Redesigning a minibinder against a thiol:disulfide interchange protein

The target is a thiol:disulfide interchange protein from Gammaproteobacteria incertae sedis.

Target sequence: MMKKLNWLWLSLLVLPFALHAETPIEEGVHYFELIQQQPTTAPDKVEVVELFWYGCPHCDKFEPFVKDWEAKKSDDVAFVRVPATFRPIWEFHARVYYAAELLGVVDKIHEPMFHAIHRDNQRLDSPAAVEAIFTEHGGVSSEQFRKAFNSFSAVTKSRQAKLMVQRYEITGVPAIIVNGKYRVAGVGGFDQMLKTVDYLVAMERAVVKQ

Starting binder sequence: MTEKERRDLERAKELFAQISALFDRVASLMDPDDRKAFTKAYNDLKEKLEKGGAEVQEYEILLDVQLEIIEEKEQ

All structures and changes in binding described here are a computer model's predictions, not measurements.

Step 1. Tryptophan went in place of Phe38, in the binder's second helix. The modelled interface improved greatly, and this design became the incumbent, the best so far. The starting binder had no reliable placement on the target, whereas the variant docked with Trp38 against the target's Phe152. The broader ring may have helped this particular sequence settle, although one contact does not show that tryptophan itself is required.

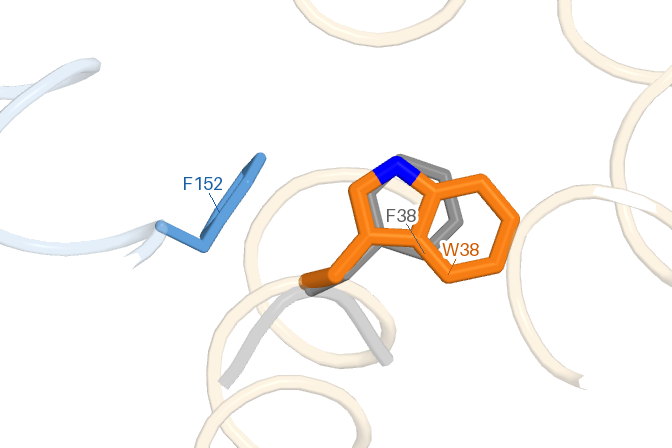
Tryptophan in place of Phe38 beside the target's Phe152, with the old side chain in gray, the new one in orange and the target in blue. The close-ups each come from a single predicted structure, whose polar contacts are dashed; only those that persist from model to model count as bonds in the text.

Step 2. Three swaps were made in the second helix: phenylalanine in place of Trp38, serine in place of Asp44 and alanine in place of Lys51. The modelled interface deteriorated sharply, and the incumbent stayed. The variant could not be placed with confidence. Only Trp38 had consistently touched the target, at Phe152, so undoing the first swap is the natural suspect, but the three changes were not separated.

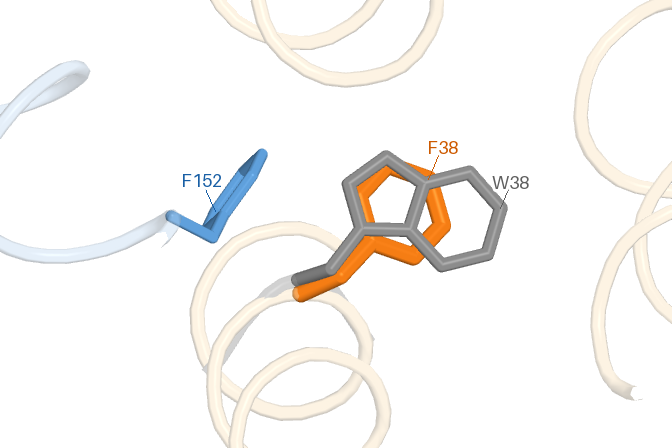
Phenylalanine in place of Trp38, shown with the target's Phe152.

Step 3. The binder's third helix received tryptophan in place of Gln57, glutamine in place of Glu58 and valine in place of Ile61. A large deterioration of the modelled interface followed, and the swaps were dropped. In the incumbent, Gln57 rested against the target's Leu163, Glu58 formed a salt bridge with its Arg167, and Ile61 lay across its Arg159, Gln160 and Leu163. The variant had no dependable pose. Added bulk, a lost charge or a shorter hydrophobic side chain could each have contributed.

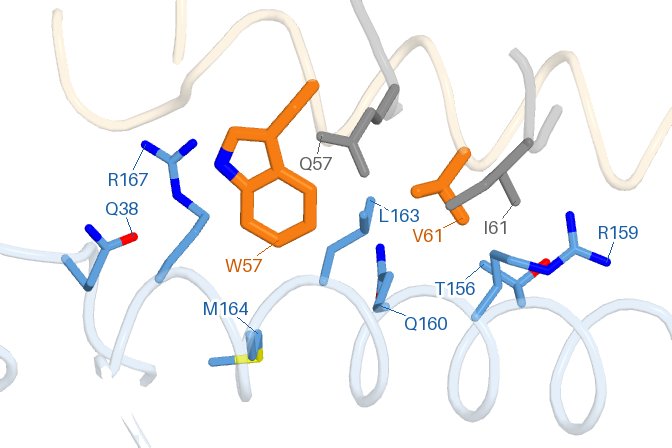
Valine in place of Ile61 and tryptophan in place of Gln57, with target residues including Arg159, Gln160, Leu163 and Arg167.

Step 4. Glycine was tried in place of Ala37, in the second helix. The modelled interface deteriorated badly, so alanine was kept. Its methyl group had sat against the target's Phe152, and without it the docking became uncertain. Glycine offers no side chain for packing and tends to loosen helices, and either effect could account for the result.

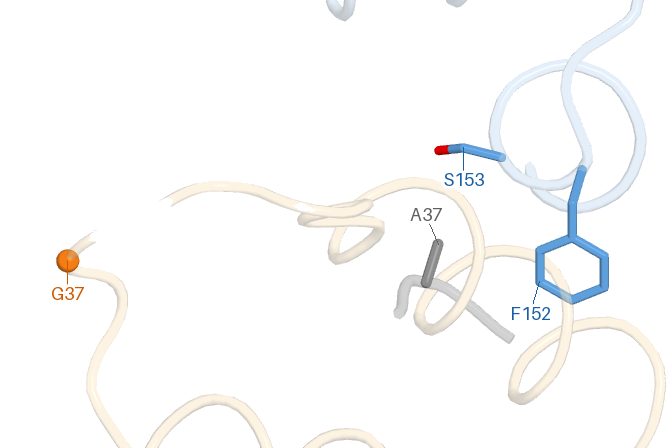
Glycine in place of Ala37, laid onto the earlier pose near the target's Phe152 and Ser153.

Step 5. This variant had histidine in place of Asp34 and serine in place of Ala41, both in the second helix, plus threonine in place of Ile69 in the third. The modelled interface deteriorated steeply, and none was retained. Asp34 had nestled against the target's Ser151 and Phe152 and hydrogen-bonded to the Phe152 backbone. Ala41 had also leaned on Phe152, while Ile69 only grazed it. No trustworthy pose remained. Disturbing the aspartate's hydrogen bond is a plausible cause, though not one tested alone here.

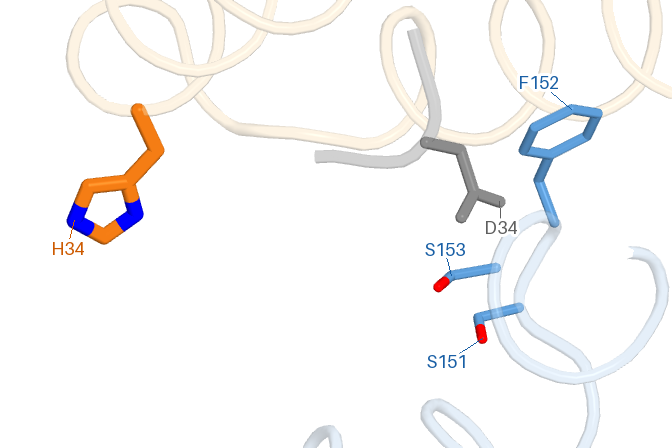
Histidine in place of Asp34, laid onto the earlier pose with the target's Ser151, Phe152 and Ser153.

Step 6. Glutamate was put in place of Ala41, in the second helix. The modelled interface deteriorated by a wide margin, and the incumbent stood. Alanine had been in contact with the target's Phe152, and the variant lacked a well-defined placement. This sequence apparently could not accommodate the longer, charged side chain, but with no pose to inspect, the reason is unclear.

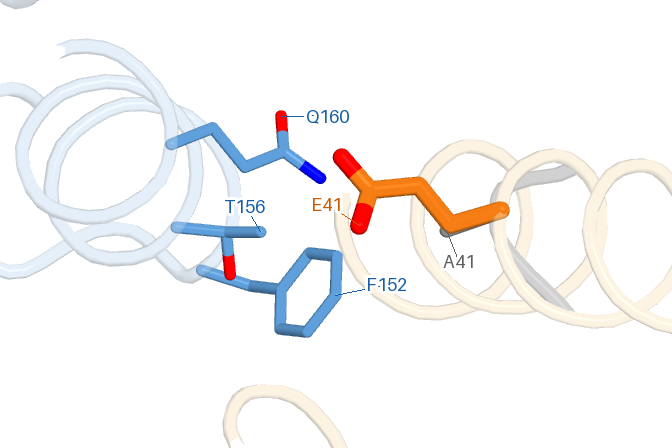
Glutamate in place of Ala41, laid onto the earlier pose near the target's Phe152, Thr156 and Gln160.

Step 7. The third helix took histidine in place of Glu58, valine in place of Leu62 and alanine in place of Val65. Here the modelled interface deteriorated severely, and the set was discarded. Glu58 had paired with the target's Arg167, Leu62 had touched its Phe152, and Val65 had met both Phe152 and Arg159. The binder no longer docked convincingly. Removing an acid while trimming two hydrophobic side chains probably weakened both charge pairing and packing, in unknown proportions.

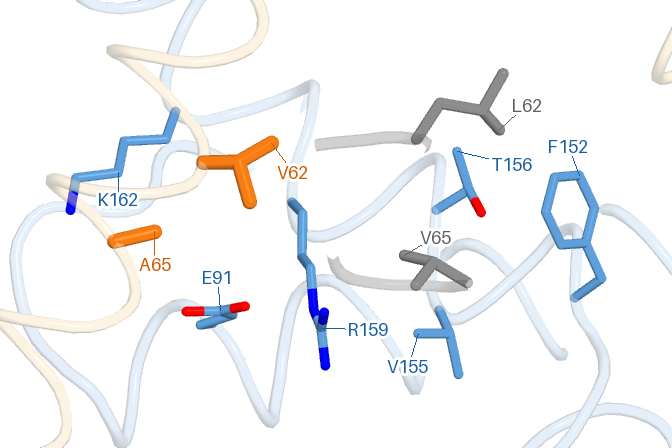
Alanine in place of Val65 and valine in place of Leu62, laid onto the earlier pose with target residues including Phe152, Val155 and Arg159.

Step 8. Methionine went in place of Gln66, in the third helix. The modelled interface improved greatly, giving a new incumbent that carried Trp38 and Met66. Neither glutamine nor methionine made a lasting contact with the target, so the contacts do not explain the gain. One possibility is that the more hydrophobic side chain steadies the binder's own helices.

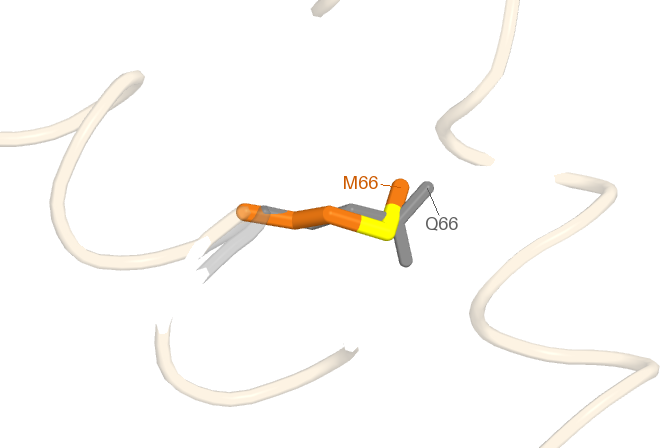
Methionine in place of Gln66, with no target residue near enough to be drawn.

Step 9. The second helix was given phenylalanine in place of Trp38, glutamate in place of Ala41 and alanine in place of Lys51. The modelled interface improved clearly, and all three joined Met66 in the new incumbent. Phe38 and Glu41 each preserved contact with the target's Phe152, and Glu41 added a hydrogen bond to its Gln160. Position 51 stayed off the interface, while the binder's Lys48 came close to the target's like-charged Arg167. The hydrogen bond may have helped, but no swap can be credited individually. All three had appeared in rejected variants, in steps 2 and 6, which suggests that their effects depend on the surrounding sequence, perhaps on Met66.

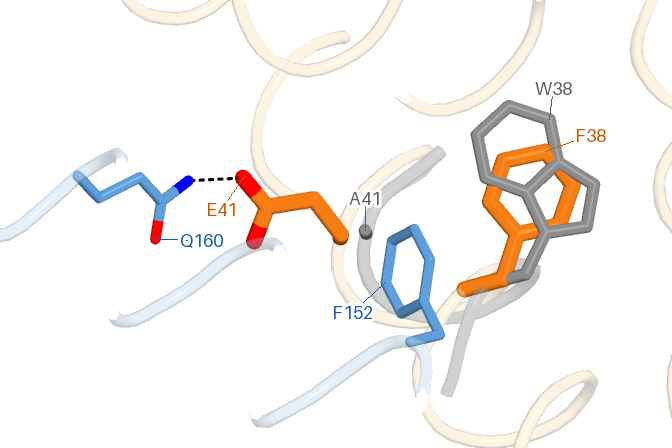
Glutamate in place of Ala41 and phenylalanine in place of Trp38, with the target's Phe152 and Gln160.

Step 10. Glycine in place of Ala37, in the second helix, was combined with phenylalanine in place of Ile61 and threonine in place of Asp64, in the third. The modelled interface deteriorated heavily, and the incumbent was unchanged. The binder adopted a different pose. Ile61 had covered the target's Arg159, Gln160 and Leu163, but Phe61 met its Tyr98, Glu101, Leu102, Ser153 and Lys157. Position 64 lost a faint contact with Arg159, and position 37, which had brushed Phe152 and Ser153, brushed only Phe152. The ring may fit the isoleucine's site poorly, though glycine had already been harmful alone.

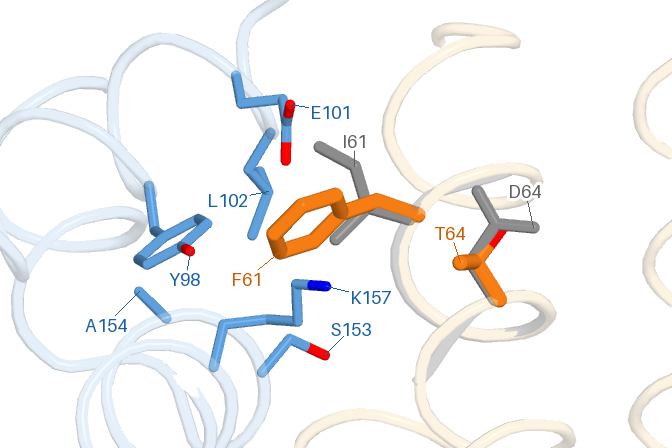
Phenylalanine in place of Ile61 and threonine in place of Asp64, with the old binder laid onto the new pose near target residues including Tyr98, Glu101, Leu102 and Lys157.

Step 11. Aspartate was tried in place of Glu68, in the third helix. The modelled interface was essentially unchanged, and the incumbent kept its glutamate. Both acids formed a salt bridge with the target's Arg159. The long, flexible arginine can presumably reach a carboxylate on either length of side chain.

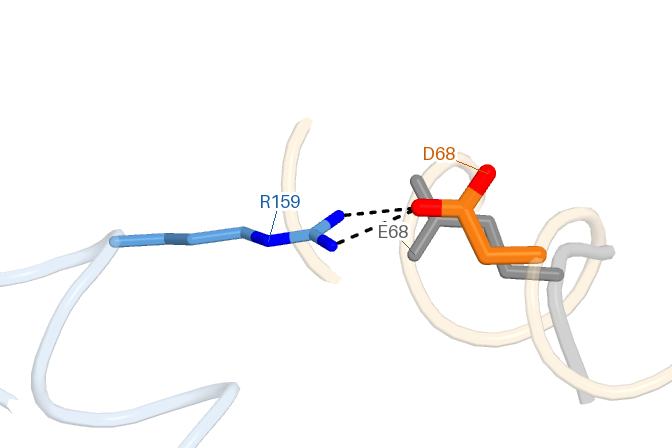
Aspartate in place of Glu68, shown with the target's Arg159.

Step 12. The swaps were glutamine in place of Asp34 and histidine in place of Glu41, in the second helix, and glutamine in place of Glu55, in the following loop. The modelled interface deteriorated greatly, so they were set aside. Gln34 kept the contact with the target's Ser151 and the hydrogen bond to its Phe152 backbone, but no longer packed against Phe152. His41 reproduced the glutamate's contacts with Phe152 and Gln160. At position 55, a salt bridge to the target's Arg167 gave way to a hydrogen bond and packing, and the binder's Gln57 lost its hydrogen bond to the target's Gln166. Removing three acids opposite a positively charged surface may have been costly even though most contacts survived.

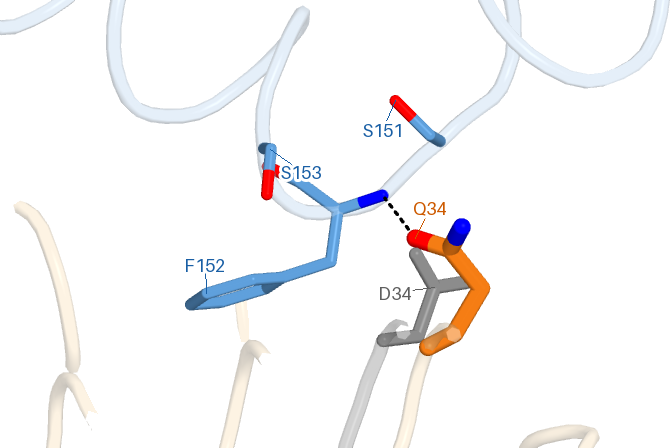
Glutamine in place of Asp34, with the target's Ser151, Phe152 and Ser153.

Step 13. Each helix received one swap: isoleucine in place of Ala12, serine in place of Asp44 and threonine in place of Ile69. The modelled interface held roughly level, and the incumbent remained. Positions 12 and 44 had no regular target contact before or after. Threonine gave up the isoleucine's glancing touch on the target's Phe152, and the hydrogen bond from the binder's Gln57 to the target's Gln166 disappeared again. Neither interaction seems to be essential.

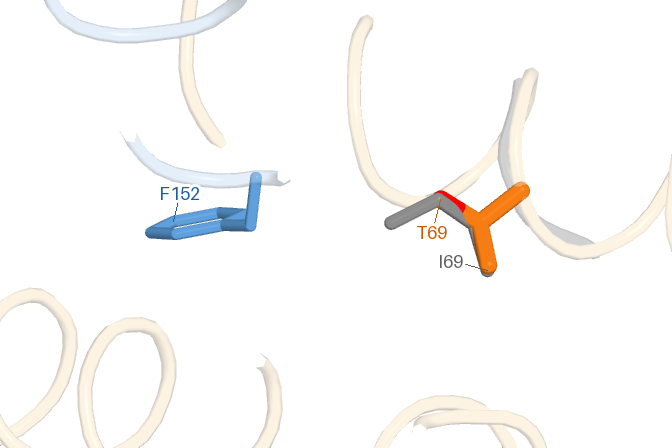
Threonine in place of Ile69, shown with the target's Phe152.

Step 14. Alanine went in place of Phe38, in the second helix. The modelled interface showed no real change, and phenylalanine was retained. Even the small alanine still reached the target's Phe152. Despite the large gain in step 1, a ring here appears dispensable in this sequence, perhaps because other binder residues now hold the pose.

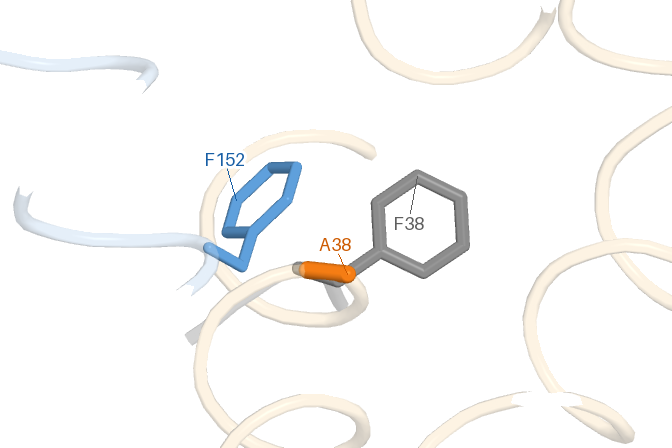
Alanine in place of Phe38, shown with the target's Phe152.

Step 15. Histidine was put in place of Ile61, in the third helix. The modelled interface deteriorated sharply, and isoleucine stayed. Of the target's Arg159, Gln160 and Leu163, histidine touched only the leucine, and the binder's Glu41 also lost its packing against the target's Phe152. A flat, polar ring probably fits less well than isoleucine against leucine and the hydrocarbon stems of arginine and glutamine. This agrees with steps 3 and 10, but here the position was changed alone.

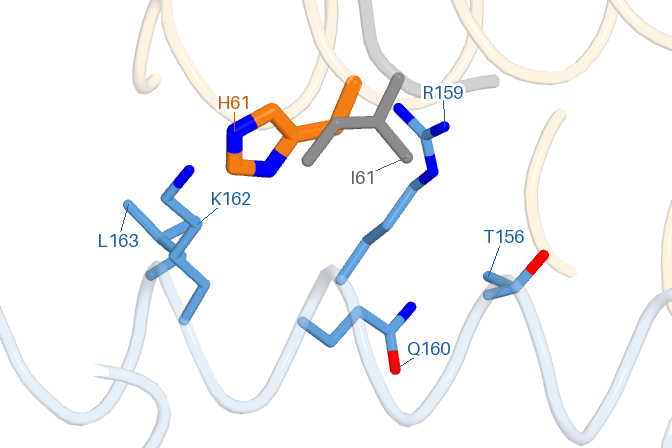
Histidine in place of Ile61, with target residues including Arg159, Gln160 and Leu163.

Step 16. Tyrosine was tried in place of Asp34, in the second helix. A large deterioration of the modelled interface resulted, and the swap was rejected. Aspartate had fitted against the target's Ser151 and Phe152 while hydrogen-bonding to the Phe152 backbone, and with tyrosine no credible pose emerged. Together with the histidine and glutamine variants, this suggests that the spot suits a short, acidic side chain.

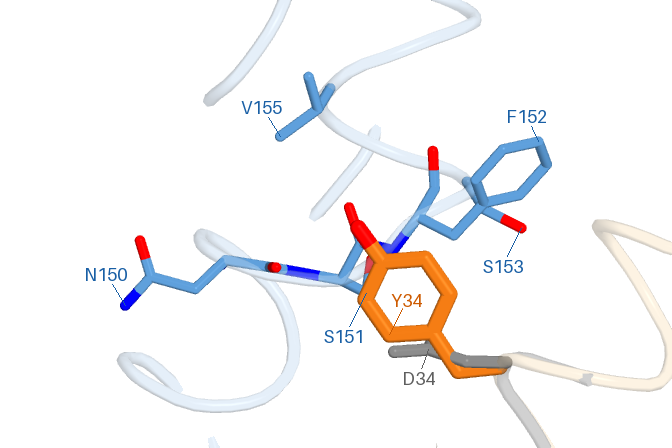
Tyrosine in place of Asp34, laid onto the earlier pose with target residues including Ser151, Phe152 and Ser153.

The best design overall was the incumbent from step 9, with a confidently predicted interface greatly improved over the start. It carried glutamate in place of Ala41, alanine in place of Lys51 and methionine in place of Gln66, with position 38 back to phenylalanine.

Final binder sequence: MTEKERRDLERAKELFAQISALFDRVASLMDPDDRKAFTKEYNDLKEKLEAGGAEVQEYEILLDVMLEIIEEKEQ

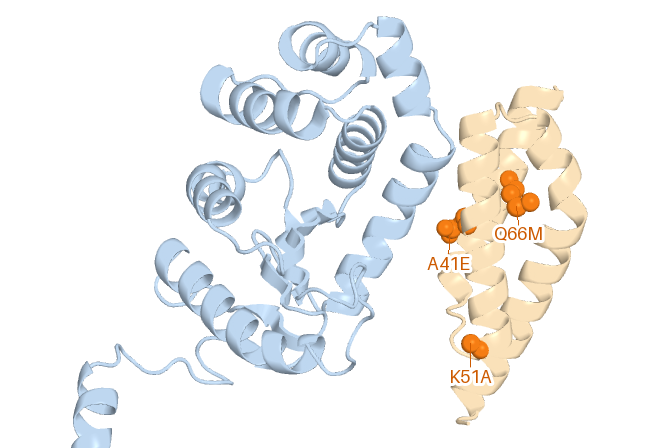
The whole final complex, with the target in pale blue, the binder in pale orange and the side chains that differ from the start as orange spheres.

The predictions favor a binder that surrounds the target's Phe152 with mostly hydrophobic side chains, here Met30, Phe38, Leu62 and Val65, although alanine sufficed at position 38. They favor a short aspartate at binder position 34 to hydrogen-bond with the Phe152 backbone, and isoleucine at 61 to cover the target's Arg159, Gln160 and Leu163. The binder's Glu41 bridged Phe152 and Gln160, but was accepted only alongside other swaps, and Met66 helped without a steady target contact.

Around this core, the predictions favor acids facing the target's basic residues: Asp31 and Asp33 opposite Lys147, Glu55 and Glu58 opposite Arg167, and either acid at 68 opposite Arg159. The first pair was never varied, and the second only in combinations. The swaps to avoid, on these predictions, are rings at 34 or 61 and glycine at 37, along with sets that remove several interface acids or that remove one while shrinking the third helix's hydrophobic side chains.